The starting design is a 66-residue minibinder against a Campylobacter metallophosphoesterase. Every structure and outcome here is computed rather than measured, and experiment could disagree.

Target: MKILHATDLHYNKSWFKFIKNLESNFDIVCITGDFIDAFDQTGIAPQIAYVSEWLASFNKPVFVCSGNHDVGLAYEQEWLNDIPNIYADNAVKEINGVKFGCAPYLKPDYAKFAQCDVLLSHVPPAYTKASVGYSGDDYGSEKLYNAIGKQVITPKILLCGHIHNPKKYM

Starting binder: MLRNNGPRLMVAMIDEDGDAALVEALSFDGDDGVTEEELLALMRELAAAPDRDEMEEILRRFRERR

Backbone model:
């Protein structure tokens, strides 16, 4: 099974088109949040409309989770879950013997994902190289770290976004 | 500022034995100057690779040509 993973697209239409063009080469598409760019001159509502249509257009199974830019919008609460034919926040789905889970950015309940082989999470676990930013501050999730450490979840693959170690590139 | 310097693209694989692999095709480390055609060819090669060792070899060759 081959999975295309993308993250932190920030309303970049060129990347949306590029990813869609790759769909036929992969079995599954996973996107770990930050579809929206609050700094783009395009308003939030048009961005949500474009991303929703784009995600609904896929012919392969699509798994997504929300990032920090995708939630807390004035008129949206779970707009990703309103998109037809995709698996979004809180979804658990098995495809060809592989169980996928989509952890929401806000208030994840990791017990829901106890049996998942692949977990999508916008934030990485705290106390990892992936969670430490340019300043040396840890921006990862302690809740996720503890869920792994206590074996509440035991994924084979943890797909993350949000924080890249930016010491060289900030 | 925690601004994204660009999207990240990865290829993950789970084989018939349940072994998992993940490789990063595009990162914040600045694959600057990569054309869309070059990246498309790379992603297609990674998608066709039989295992992690071949994915890592494909990526190594790609980065050496840079």
């Amino acid at each position: 099974m081959k999975i295309l993973h993308a993250t932190d697209l920030h309303y970049n239409k060129s990347w949306f088109k590029f990813i869609k063009n790759l769909e036929s080469n992969f079995d599954i598409v996973c996107i770990t949040g930050d579809f929206i760019d609050a700094f783009d001159q395009t308003g939030i509502a048009p961005q949500i409309a474009y991303v929703s249509e784009w995600l609904a257009s896929f012919n392969k199974p699509v798994f997504v989770c929300s990032g920090n830019h995708d939630v807390g919008l004035a008129y949206e609460q779970e707009w990703l879950n309103d998109i037809p034919n995709i698996y979004a926040d809180n979804a658990v789905k098995e495809i060809n013997g592989v169980k996928f889970g989509c952890a929401p950015y806000l208030k994840p309940d990791y017990a829901k994902f106890a049996q998942c082989d692949v977990l999508l999470s916008h934030v990485p676990p705290a106390y990892t190289k992936a969670s430490v930013g340019y300043s040396g501050d840890d921006y990862g999730s302690e809740k996720l770290y503890n869920a792994i450490g206590k074996q509440v979840i035991t994924p084979k693959i943890l797909l993350c976004g949000h924080i890249h170690n930016p010491k060289k590139y900030m | 500022m925690l601004r994204n310097n660009g999207p990240r693209l990865m290829v993950a694989m789970i084989d018939e034995d349940g072994d998992a692999a993940l490789v990063e095709a595009l990162s914040f480390d600045g694959d600057d100057g990569v054309t869309e055609e070059e990246l498309l060819a790379l992603m297609r090669e990674l998608a066709a690779a039989p295992d992690r060792d071949e994915m890592e070899e494909i990526l190594r060759r790609f980065r050496e040509r840079r």

The binder's first strand pairs with a target strand, as R8, M10, A12 and I14 make backbone hydrogen bonds to target T7, H5, I3 and M1. Its second strand rests against target I157 and L159, and its first helix covers target F18, L22, N25 and F26. This design is our first reference. From here on, residues are the binder's unless marked as the target's.

True or false: the mutant with M10→I, F28→L and L46→M is predicted to bind less tightly than the reference? True. I10 keeps the pairing with target H5, but L28 leaves target H164 and only grazes target W15, while M46 loses a backbone hydrogen bond to target K2. Either loss could contribute.

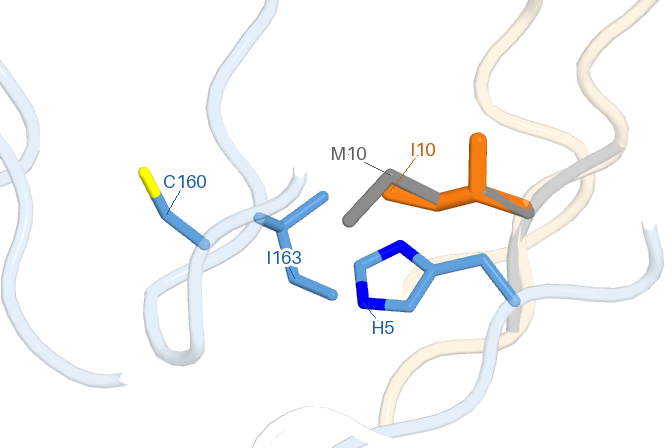
M10→I near target H5, C160 and I163, with the old side chain gray, the new one orange and target residues blue. Throughout, dashed lines are the polar contacts of just the one model drawn; only those that persist from model to model count as bonds in the text.

Do P7→V and A12→G raise, lower or preserve predicted binding? They raise it, and this mutant becomes the reference. V7 sits against target L9 and W15 as proline did, and G12 gives up packing on target I3 but keeps its backbone bond. Meanwhile L2 gains target S14 and F18, and R3's backbone bonds to target W15. Removing a rigid proline may let the N-terminal loop settle, though neither mutation is tested alone.

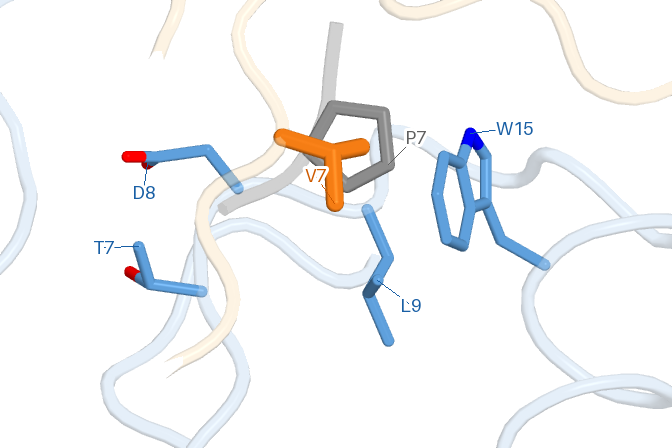
P7→V beside target L9 and W15.

Do V11→L, F28→W and A49→L make a better binder? No, the prediction is a far worse one. L11 still meets target F26, L49 still bonds to target K2, and W28 reaches target W15. Target K2 gains M55 but loses its bond to L46. The added bulk may shift the helix, although these contacts hardly explain so large a drop.

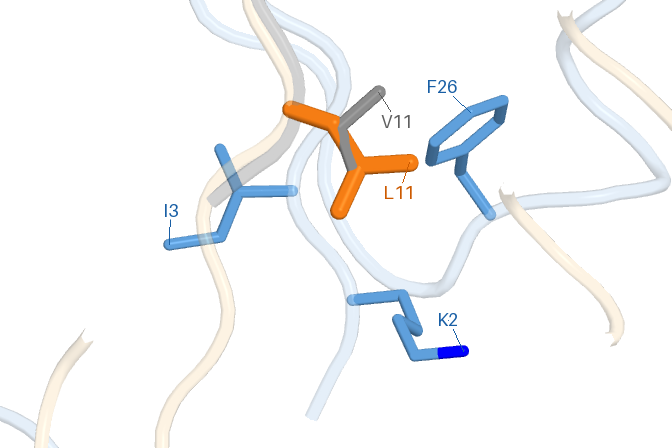
V11→L beside target K2, I3 and F26.

True or false: L2→Q, G18→P and R44→E loosen modelled binding? True, and greatly. Polar Q2 lets go of target S14, W15 and F18, and R3's bond goes too. P18 touches target K156 without glycine's backbone bond, and the shorter, acidic E44 loses the hydrogen bond to target N25. Separate regions suffer together, so no one mutation takes the blame.

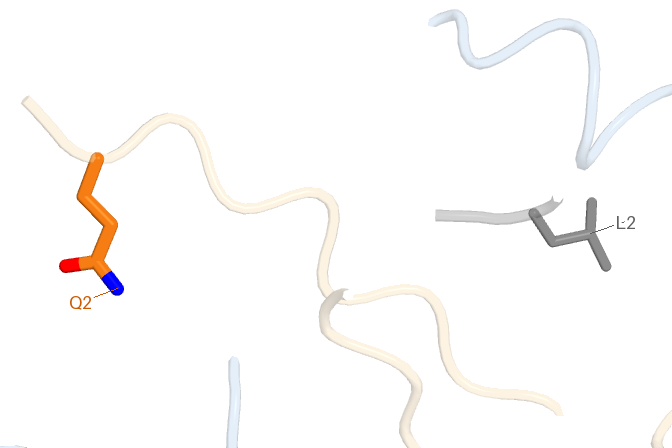
L2→Q, with the old binder laid onto the new pose.

Is computed binding raised, lowered or preserved by R8→I, M10→L and G18→E? It is lowered. Strand pairing survives, and I8 even adds contact with target H162, but E18 loses the backbone bond to target K156. Glycine adopts backbone angles that other residues resist, which may matter here.

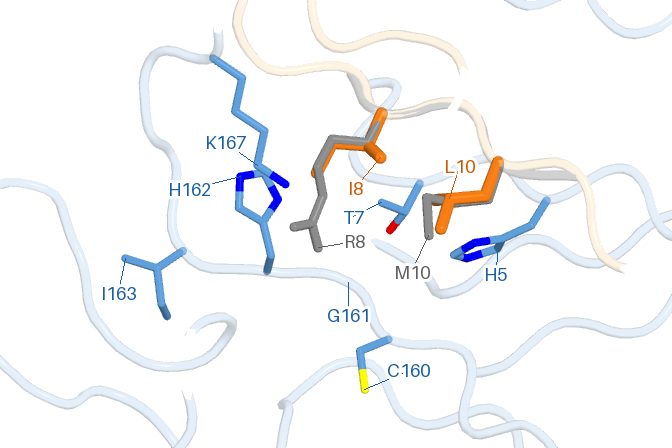
R8→I and M10→L near target H5, T7 and H162.

Should we expect a better binder from L39→Y and M43→I? No, a worse one. Y39 keeps target F18 but loses target W15, while I43 touches target F18 and F26 as well as target L22. Touching more residues need not mean fitting better, and isoleucine, branched close to the backbone, may suit the helix less than methionine.

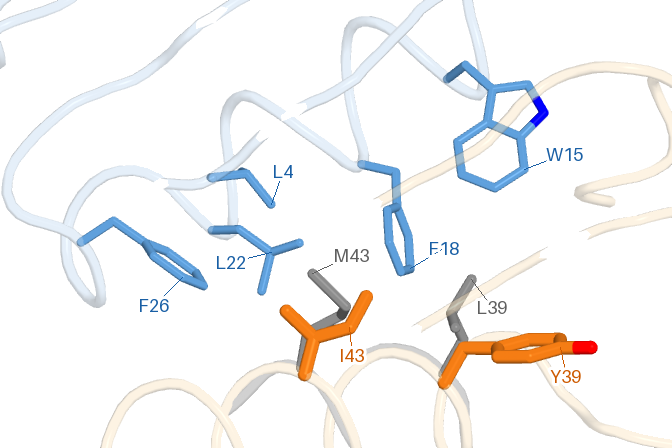
M43→I and L39→Y among target W15, F18, L22 and F26.

Is it true that L2→I and G18→D weaken predicted binding? It is. I2 holds target W15 and F18 but loses target S14. D18 forms a salt bridge with target K156 in place of the backbone bond. A charge pair competes with water, so it may repay less than the mutant gives up.

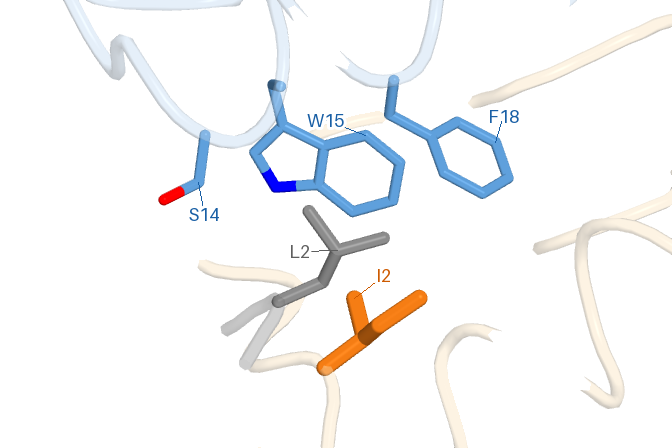
L2→I beside target S14, W15 and F18.

Do G6→S, G12→Q and S27→D raise, lower or preserve modelled affinity? They lower it. S6 only brushes the target, and D27 makes no lasting contact. Q12 keeps its backbone bond and lies against target I3 and I157, but A20 loses target K156 and L22 loses target L159. A long side chain here may push the second strand aside.

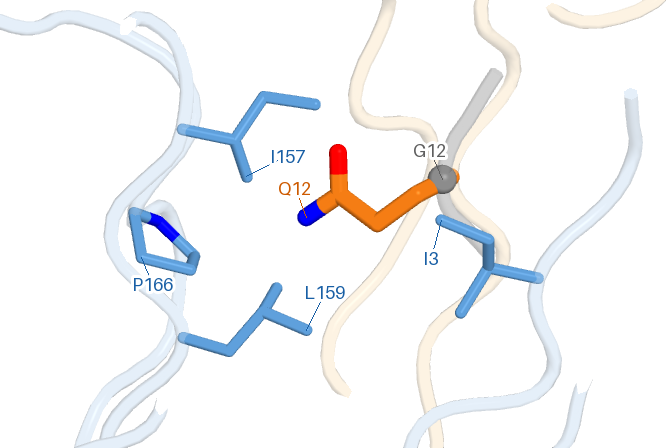
G12→Q near target I3, I157 and L159.

Do L9→Y, V11→A and L40→I improve the binder? No, it is predicted to be far worse. In the reference, L9 nestles against target A6, W15 and F18, V11 against target F26, and L40 against target F18 and L22. The mutant cannot be placed reliably, so its contacts are unknown; plausibly, reshaping this much hydrophobic surface spoils the fit.

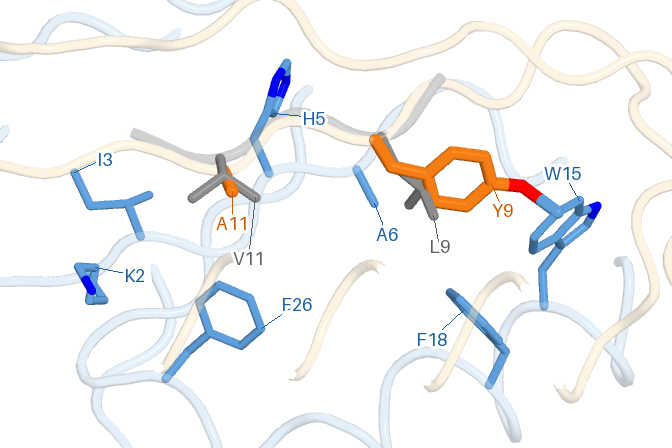
L9→Y and V11→A with target A6, W15, F18 and F26.

True or false: V7→M with L46→W gives weaker computed binding? True, by a wide margin. Yet M7 still lies on target L9 and W15, and W46 retains the backbone bond to target K2. Both side chains are larger, but the contacts do not explain the loss.

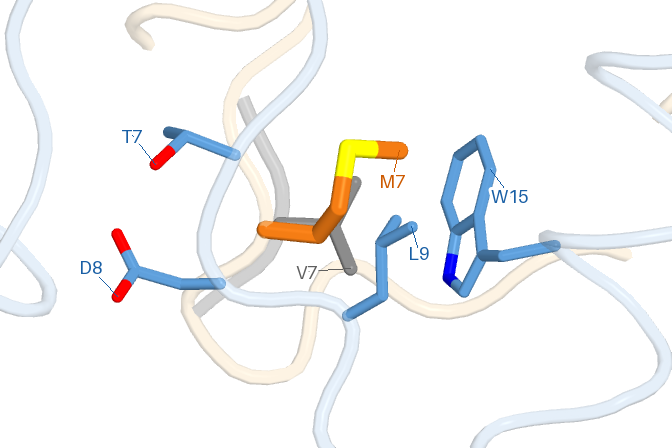
V7→M beside target L9 and W15.

Does predicted binding rise, fall or hold with M10→P and R44→Q? It falls sharply. The binder sits differently, and the links from these positions to target H5 and N25 vanish. Proline has no backbone amide hydrogen to offer a neighboring strand, making it the likelier cause, though Q44 may contribute.

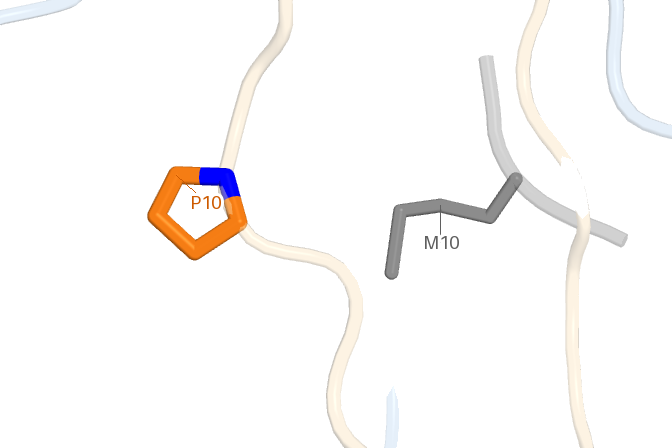
M10→P, with the old binder superimposed on the new pose.

Do L2→V and L46→F make a better binder? No, a worse one is predicted. F46 preserves the bond to target K2, but V2 merely skims target W15, where leucine spans target S14, W15 and F18. Valine seems too short to cover this patch.

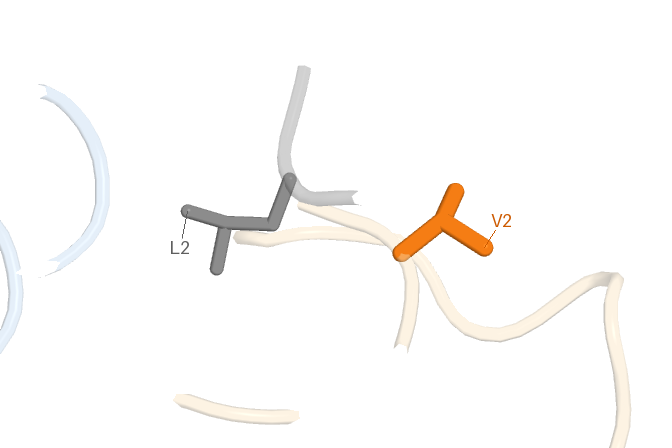
L2→V, with the old binder overlaid on the new pose.

True or false: M1→N, L22→V and F28→Q reduce modelled affinity? False; it is roughly equal, and the reference stays. N1 drops a faint contact with target S14, V22 keeps target I157 but loses target L159, and Q28 gains a hydrogen bond to target H162. Gains and losses may cancel.

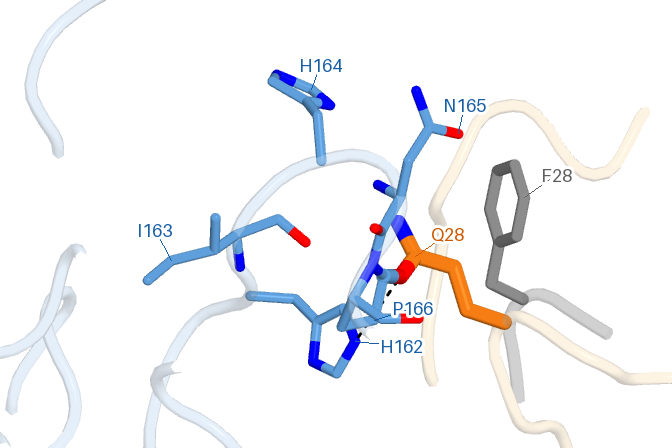
F28→Q near target H162 and H164.

Do R8→K, M43→F and R44→H raise, lower or preserve computed binding? They lower it. F43 adds contacts with target L4 and F18. K8 and H44 keep their hydrogen bonds to target T7 and N25, respectively, but no longer pack against them, suggesting that arginine offers useful surface as well as polarity.

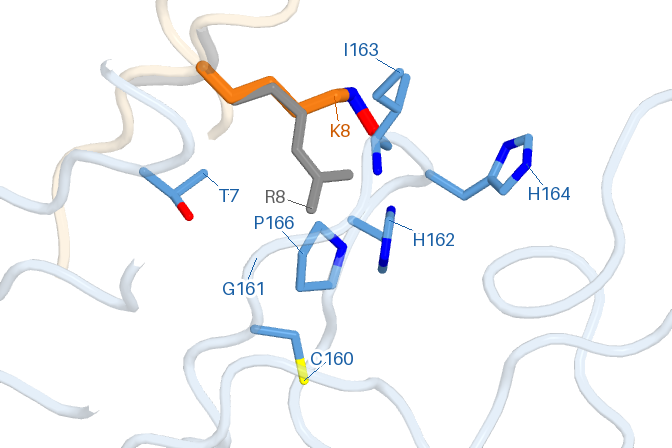
R8→K near target T7, G161 and H162.

Do M10→S, A21→S and D51→S make a better binder? Yes, by prediction, and this mutant becomes the reference. S10 keeps both pairing and packing with target H5, S21 grazes target I157 as alanine did, and position 51 still has no stable partner. The contacts at these sites leave the gain unexplained, and no single serine can claim it.

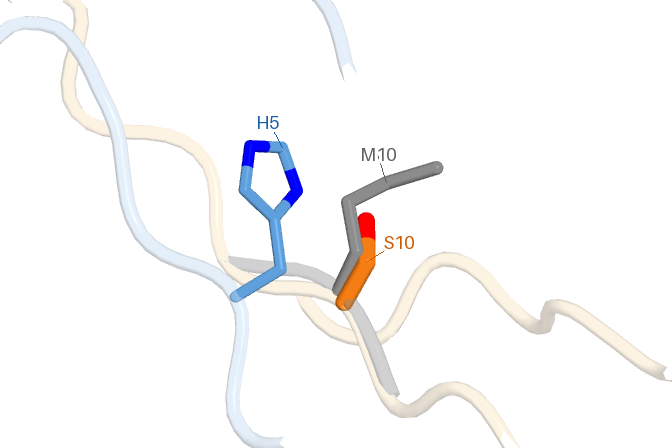
M10→S beside target H5.

True or false: on this reference, L22→V and F28→Q weaken predicted binding? False; it is about the same, and neither is kept. V22 again loses target L159, while Q28 rests on target P166 instead of brushing target H164 and N165. Its changing partners suggest an adaptable edge of the interface.

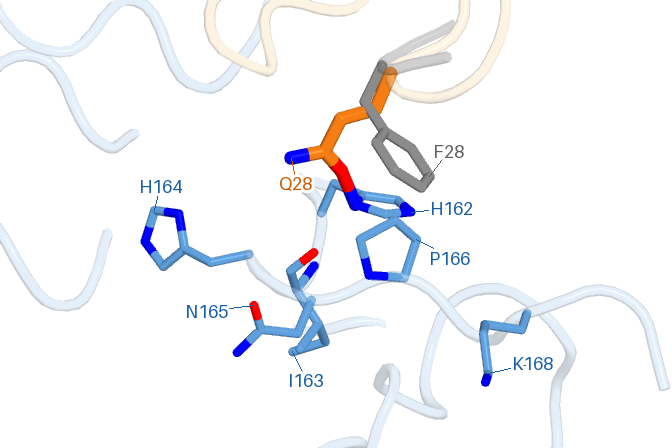
F28→Q near target H164, N165 and P166.

Is expected affinity raised, lowered or preserved by M13→Y and D29→P? It is roughly preserved, and the reference stands. Y13 lies against target K2 as methionine did, while P29 forfeits a salt bridge to target K168. That charge pair may be worth little, unless tyrosine compensates.

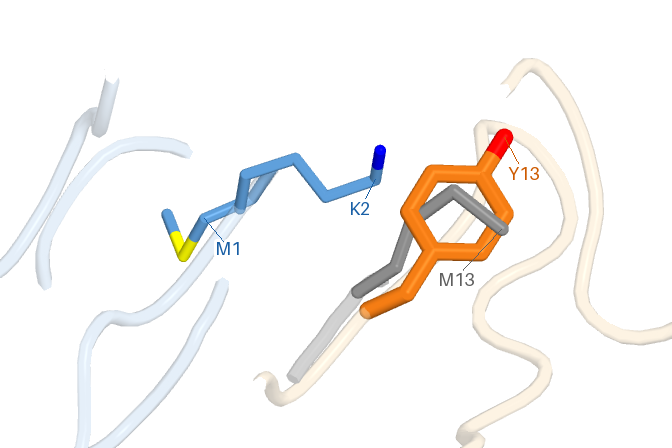
M13→Y beside target M1 and K2.

The best design overall carries P7→V, M10→S, A12→G, A21→S and D51→S, and its interface is confidently predicted: MLRNNGVRLSVGMIDEDGDASLVEALSFDGDDGVTEEELLALMRELAAAPSRDEMEEILRRFRERR

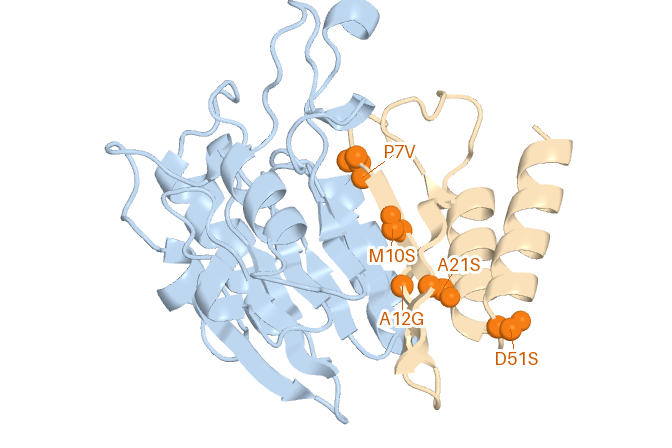
The final complex, with the target pale blue, the binder pale orange and side chains that differ from the start as orange spheres.

So what does this target want? The predictions favor an unbroken strand, with positions 8, 10, 12 and 14 pairing to target T7, H5, I3 and M1, and small residues at 10 and 12. They favor moderately sized hydrophobic side chains, L2, V7, L9, V11, L39, L40 and M43, over target W15, F18, L22 and F26. Around that patch they favor G18 at target K156, R44 at target N25, and L46 offering its backbone to target K2.

Positions 13, 22, 28 and 29 appear more forgiving. Because the mutations come in groups, each warning is an inference, but the predictions disfavor proline in the paired strand, a short or polar residue at 2, extra bulk at 46, reshaping positions 9 and 11, and trading G18's backbone bond for a charge pair.